Two helical stretches of 50S ribosomal protein L29 pose a problem of mixed chemistry. Small alanines and larger aliphatic side chains lie among lysines, arginines and asparagines, so a binder covering this site has to accommodate nonpolar, charged and hydrogen-bonding groups side by side.

Target sequence: MSTSRRQMDRILDKSEMELVDQTRHPALGEIAGKDLAKLIKLLRERRDRARDIAKSQRRNVRGKGTGTAKEGAERGNKEKMSVLSQALQRANKEAARRVNAEA

Starting nanobody: QVQLVESGGGSVQAGGSLRLSCAASGYTDSDYVVAWFRQAPGKGDERVAVILTYSGTTNYADSVKGRFTISQDNAKNTVYLQMNSLKPEDTALYYCASAALSDLRPESWNWGQGTQVTVSS

All structures and binding effects here come from computation, and none is measured. Numbering runs sequentially along each chain and follows no antibody scheme. Each trial mutates the parent, the best binder so far, and is compared with it.

The first trial changes Ser102 to Glu in CDR3, where the serine only grazes target Lys34 and Ala37. The mutation yields a binder predicted to be tighter, and it is carried forward. Glu102 brushes the same residues and Lys41. Elsewhere, binder Val33 gains contact with target Val99, and two framework hydrogen bonds are lost. Attraction to the lysines may help, although no salt bridge appears.

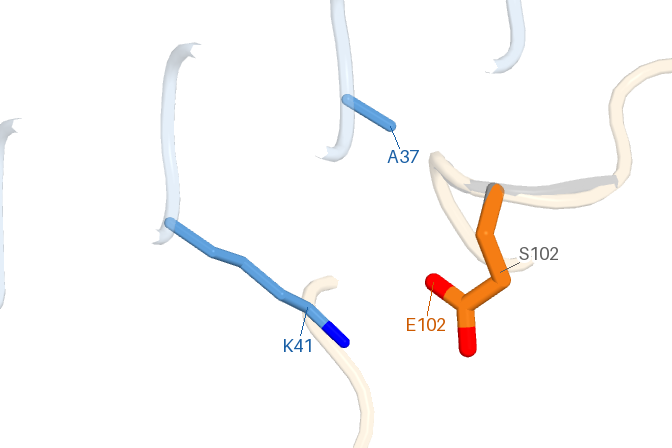
Ser102 to Glu beside target Ala37 and Lys41, with the old side chain gray, the new one orange and target residues blue. Throughout, dashed lines are the polar contacts of just the one model drawn; the text follows the consensus of the predictions, so the two can differ.

Glu107 to Asp shortens a CDR3 side chain that has no lasting contact with the target. Predicted binding is flat, and the parent stays. The aspartate finds no partner either and keeps the same charge, which probably explains the indifference.

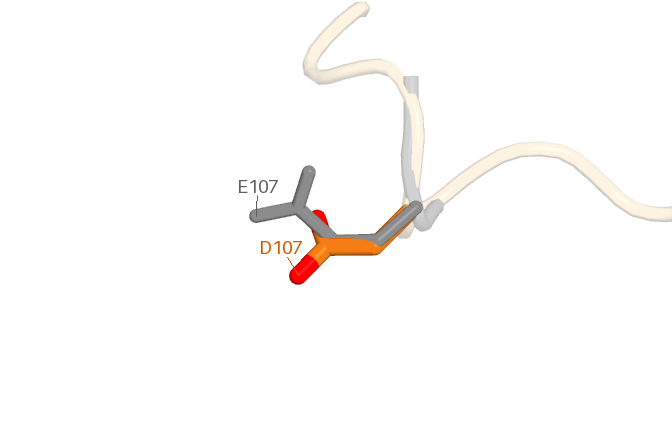
Glu107 to Asp, with no target residue near enough to draw.

Asp31 to Leu in CDR1 comes together with Tyr54 to Phe in CDR2. The aspartate forms a salt bridge with target Arg44, while the tyrosine lies against target Asn92 and hydrogen-bonds to it. The pair is predicted to enhance affinity, and both mutations join the parent. The binder shifts, setting Leu31 against target Ala37, Ile40 and Lys41, and Phe54 against Ile40 and Ala95. Binder Asp29 also gains a backbone hydrogen bond to Lys41. Burying nonpolar surface around Ile40 seems to outweigh the lost polar bonds, but neither mutation can be credited alone.

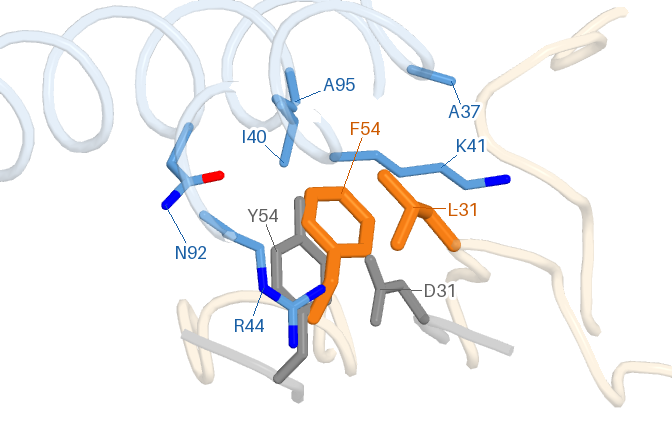
Asp31 to Leu and Tyr54 to Phe, with target Ala37, Ile40, Lys41, Arg44, Asn92 and Ala95.

Asp29 to Trp replaces the CDR1 residue whose backbone bonds to target Lys41. The computed result is a large regression from the parent. The variant cannot be placed reliably on the target, so contacts offer no explanation. Lost negative charge or a disturbed loop could be responsible.

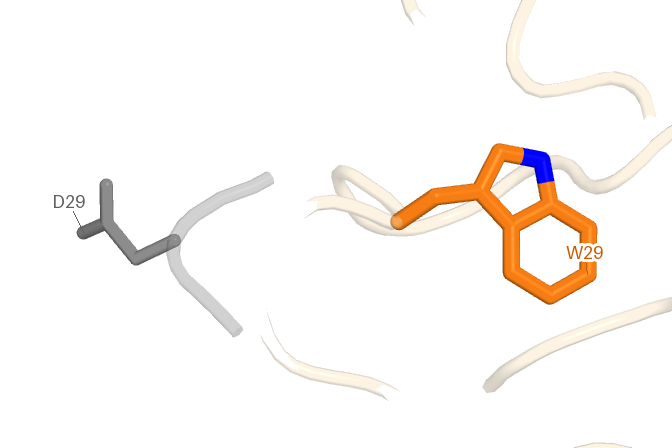
Asp29 to Trp, laid onto the parent's pose, with no target residue close enough to show.

Leu31 to Ile alters the side chain resting on target Ala37, Ile40 and Lys41. This variant is modelled as a far weaker binder than the parent, with no dependable binding geometry. Since the two residues are isomers, shape is the likely cause: isoleucine branches closer to the backbone.

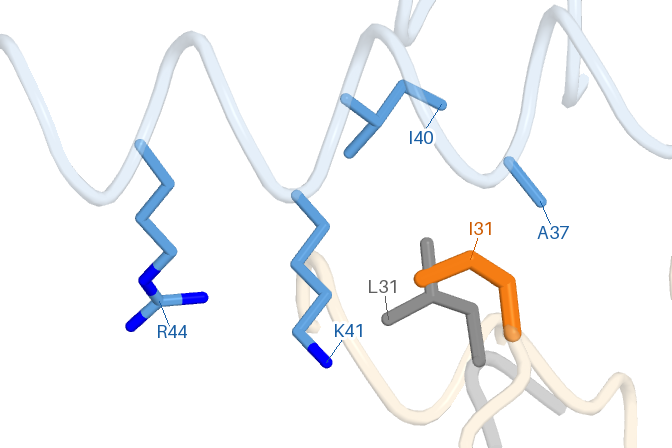
Leu31 to Ile, with target Ala37, Ile40, Lys41 and Arg44.

In CDR3, Leu101 to Tyr replaces a residue touching target Leu36, Ala37 and Ala95. Predicted binding after the mutation is much weaker, and no well-defined complex emerges. The leucine spans both helical stretches, in a spot that may be too cramped for a ring.

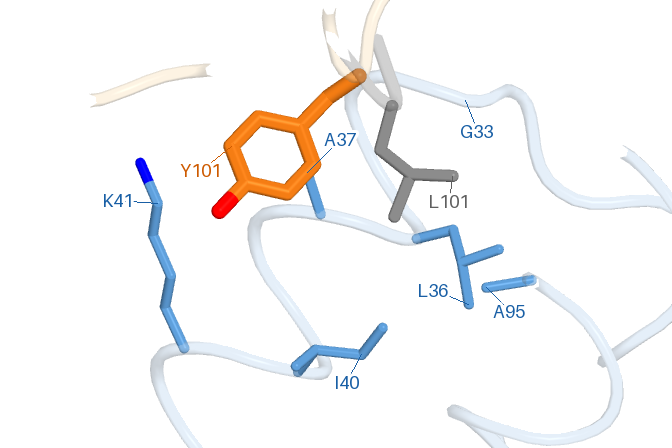
Leu101 to Tyr, laid onto the parent's pose, near target Leu36, Ala37, Ile40 and Ala95.

Leu52 to Tyr and Phe54 to Gln are combined in CDR2. The leucine covers target Ala95, Ala96 and Val99, and the phenylalanine meets Ile40 and Ala95. Together they yield a binder predicted to be far looser, whose position on the target is uncertain. Both bring polar groups to nonpolar surface, a plausible cost that this trial cannot divide between them.

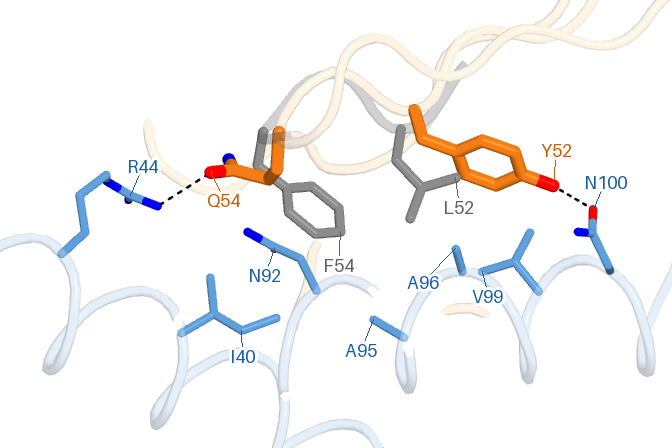
Leu52 to Tyr and Phe54 to Gln, near target Ile40, Ala95, Ala96 and Val99.

Leu52 to Phe is paired with Ser55 to Trp, again in CDR2. Leu52 sits on the target's alanine and valine patch, and Ser55 touches target Asn92. Computed binding falls sharply against the parent. Phe52 keeps the leucine's partners, and Trp55 reaches Ile40 and Ala95 as well as Asn92. Binder Phe54, however, leaves Ala95 and meets Lys41 and Arg44, suggesting that the added bulk pushes it from its seat.

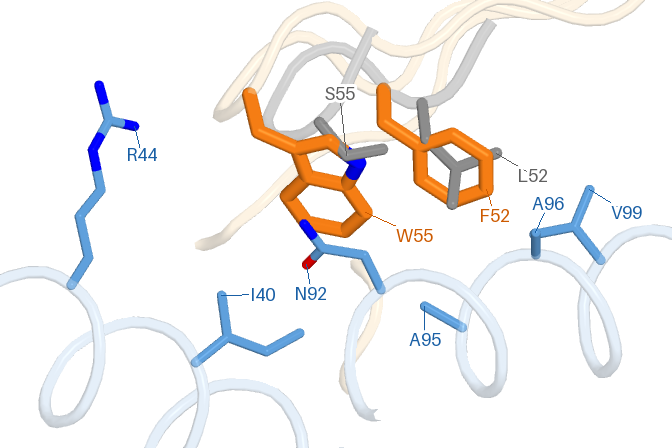
Leu52 to Phe and Ser55 to Trp, with target Ile40, Arg44, Asn92, Ala95, Ala96 and Val99.

Leu101 to Phe returns to the contact with target Leu36, Ala37 and Ala95. It is predicted to reduce affinity greatly. The ring keeps those partners and adds Gly33, Arg98 and Val99, but binder Arg47 loses its hydrogen bond to target Asn100, and binder Leu104 loses contact with Arg98. As tyrosine also fares poorly here, ring size is a likelier problem than the hydroxyl.

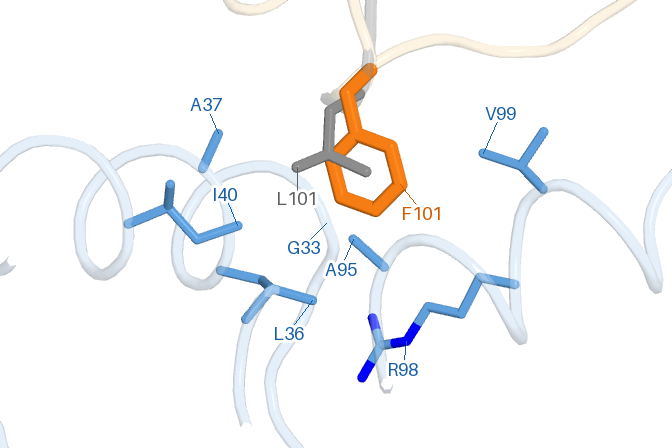
Leu101 to Phe, near target Gly33, Leu36, Ala37, Ala95, Arg98 and Val99.

Leu31 to Asp comes with Glu102 to Ala. In the parent, Leu31 touches target Ala37, Ile40 and Lys41, and Glu102 now rests against Lys34 and Ala37. The prediction is a regression. Asp31 recovers the salt bridge with target Arg44, Ala102 touches only Lys34, and binder Leu101 loses Leu36. The salt bridge apparently does not repay what the two mutations remove.

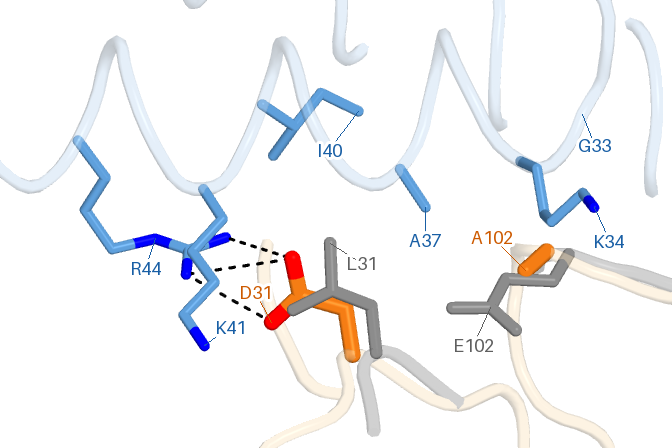
Leu31 to Asp and Glu102 to Ala, near target Lys34, Ala37, Ile40, Lys41 and Arg44.

Asn59 to Phe in CDR2 accompanies Glu102 to Tyr. The asparagine contacts target Asn100, and the glutamate contacts Lys34 and Ala37. The variant is expected to be a weaker binder than the parent. Phe59 keeps Asn100 and adds Ala96, while Tyr102 retains only Lys34. Removing an acid beside that lysine may be the cost, though the phenylalanine could also contribute.

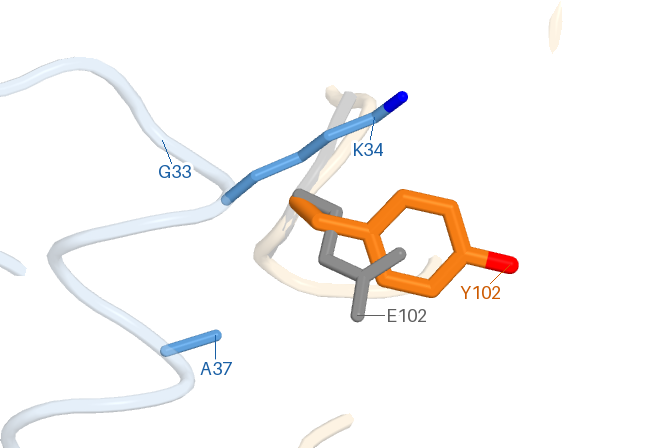
Glu102 to Tyr, with target Gly33, Lys34 and Ala37.

Leu31 to Tyr puts a ring where the leucine meets target Ala37, Ile40 and Lys41. Modelled binding afterward is much weaker. Tyr31 holds only Ala37, and the binder loses both the Asp29 bond to Lys41 and the Asn59 contact with Asn100. The ring probably cannot settle into the leucine's space.

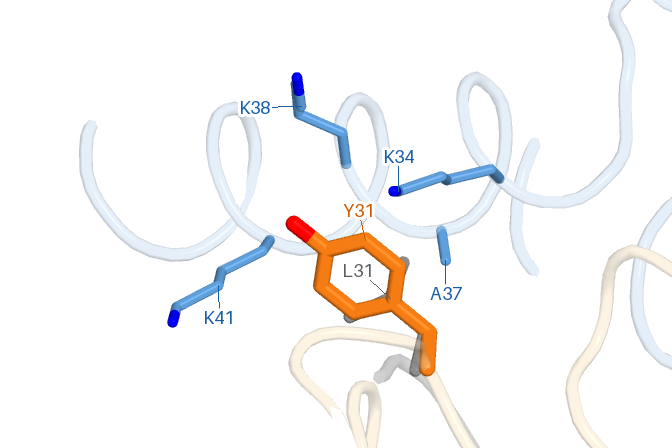
Leu31 to Tyr, with the parent laid onto the variant's pose, near target Lys34, Ala37, Lys38 and Lys41.

Phe54 to Tyr restores a hydroxyl to the ring lying on target Ile40 and Ala95. This yields a far looser binder in the prediction, with no trustworthy placement. With Leu31 present, the ring seems to occupy a nonpolar spot where a hydroxyl would be costly to bury.

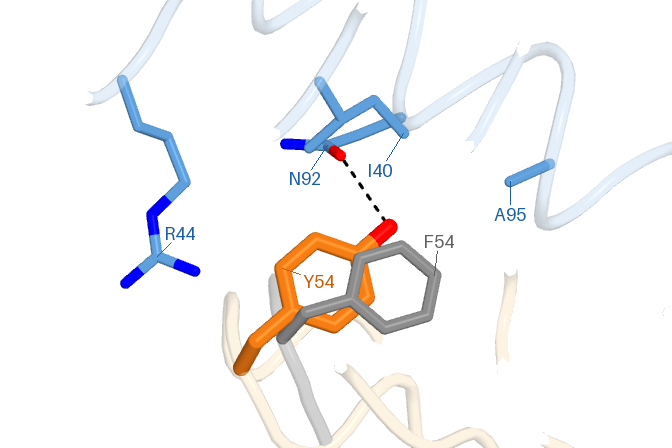
Phe54 to Tyr, with target Ile40, Arg44, Asn92 and Ala95.

Thr57 to Ile changes a CDR2 residue that just skims target Ala96. Predicted binding goes up, and this variant becomes the parent. Ile57 lies against both Asn92 and Ala96. Isoleucine keeps threonine's branching but has an ethyl group in place of the hydroxyl, which likely closes a small gap.

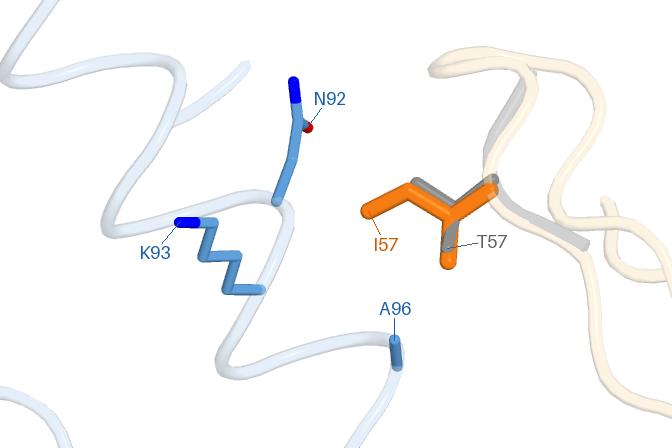
Thr57 to Ile, with target Asn92, Lys93 and Ala96.

Asn59 to His is combined with Leu101 to Ile. The asparagine touches target Asn100, and the leucine touches Leu36, Ala37 and Ala95. The pair is predicted to leave affinity about the same, and neither is kept. His59 still meets Asn100, while Ile101 holds Leu36 and Ala37 but gives up Ala95. Both seem adequate substitutes, unless opposing effects cancel.

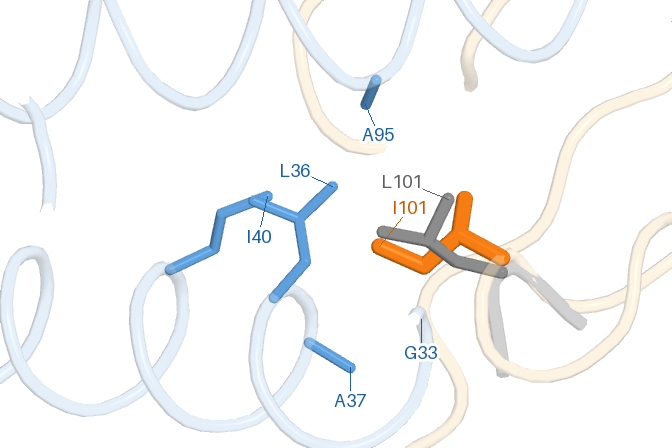
Leu101 to Ile in the double variant, with target Gly33, Leu36, Ala37, Ile40 and Ala95.

Leu101 to Ile is then made alone, at the same contact with target Leu36, Ala37 and Ala95. The computation shows essentially no change from the parent, which stays. Ala95 is again released, and binder Glu102 picks up target Gly33. Unlike position 31, this position accepts either isomer, so moderate aliphatic size appears to matter more than branching.

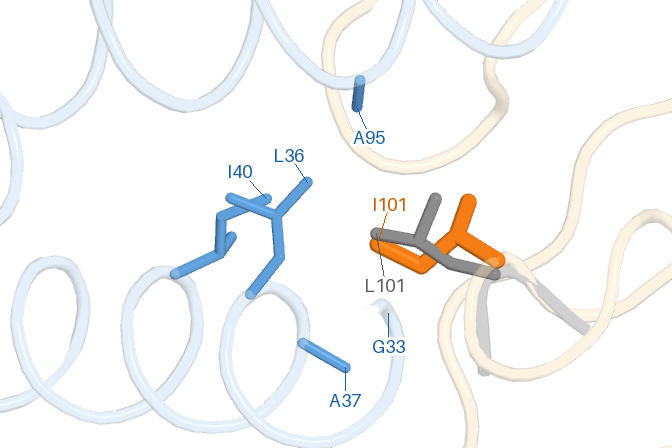
Leu101 to Ile alone, with target Gly33, Leu36, Ala37, Ile40 and Ala95.

Phe54 to Tyr and Glu102 to Ser restore two starting residues. Phe54 lies on target Ile40 and Ala95 and now has a backbone hydrogen bond to Arg44, while Glu102 contacts Lys34 and Ala37. The variant is predicted to be a far weaker binder than the parent, and its placement is unresolved. Tyr54 alone has a similar effect in the previous parent, so it may suffice to explain this one.

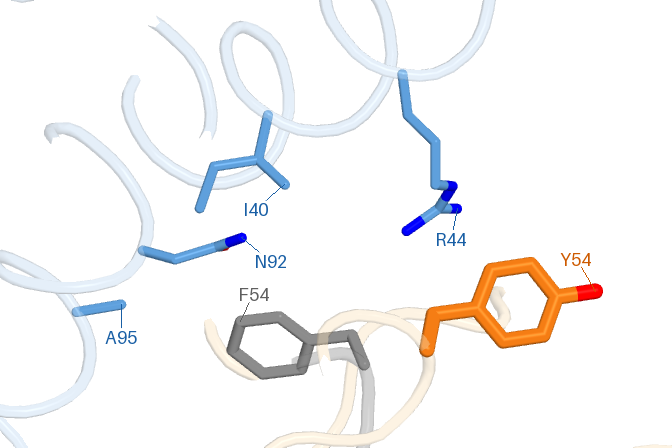
Phe54 to Tyr in the double variant, with target Ile40, Arg44, Asn92 and Ala95.

Asn59 to His, by itself, alters the contact with target Asn100. Expected binding after the mutation is about the same, and the parent is retained. Histidine keeps the contact, plausibly because it is also polar and only modestly larger.

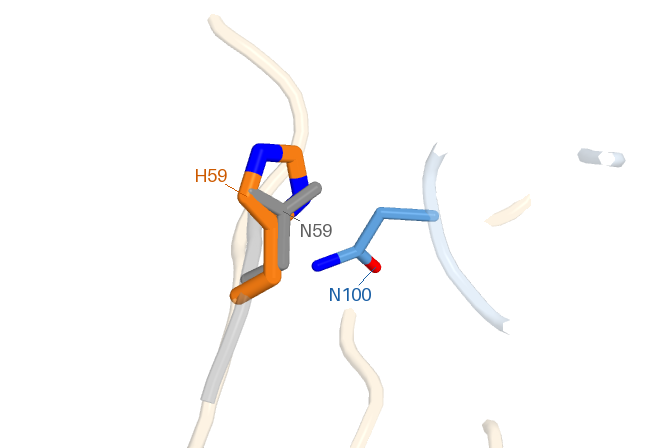
Asn59 to His, with target Asn100.

The best design overall carries Asp31 to Leu, Tyr54 to Phe, Thr57 to Ile and Ser102 to Glu. It is predicted to bind far better than the starting nanobody, and its interface is modelled with confidence.

Final sequence: QVQLVESGGGSVQAGGSLRLSCAASGYTDSLYVVAWFRQAPGKGDERVAVILTFSGITNYADSVKGRFTISQDNAKNTVYLQMNSLKPEDTALYYCASAALEDLRPESWNWGQGTQVTVSS

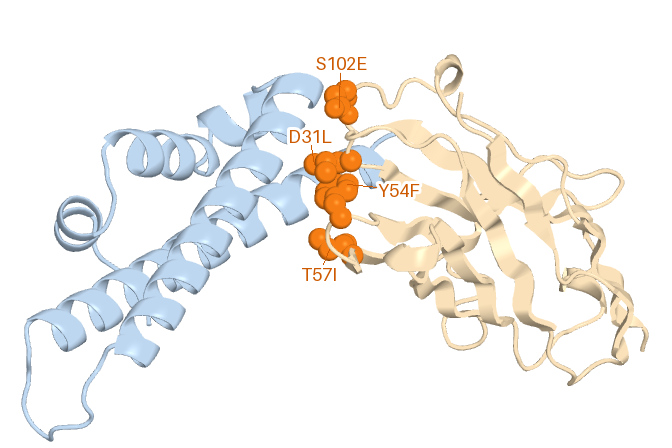
The whole final complex, with the target pale blue, the binder pale orange and side chains that differ from the start as orange spheres.

The predictions favor a closely fitted nonpolar surface over target Ala37, Ile40, Ala95, Ala96 and Val99. On the binder, that means leucine at 31 and 52, phenylalanine at 54, isoleucine at 57, and leucine or isoleucine at 101. Around this core they favor glutamate at 102 near the target's lysines and keeping Asp29, and they accept asparagine or histidine at 59. Binder Val33, Arg47 and Leu104 add contacts along target Arg98 to Asn100, but alternatives there are untested.

The predictions disfavor aromatic rings at binder positions 29, 31 and 101, enlarging 52 and 55 together, isoleucine at 31, and a polar group at 54 once Leu31 is in place. An extra contact or a salt bridge with target Arg44 does not appear worth disturbing the fit of the core.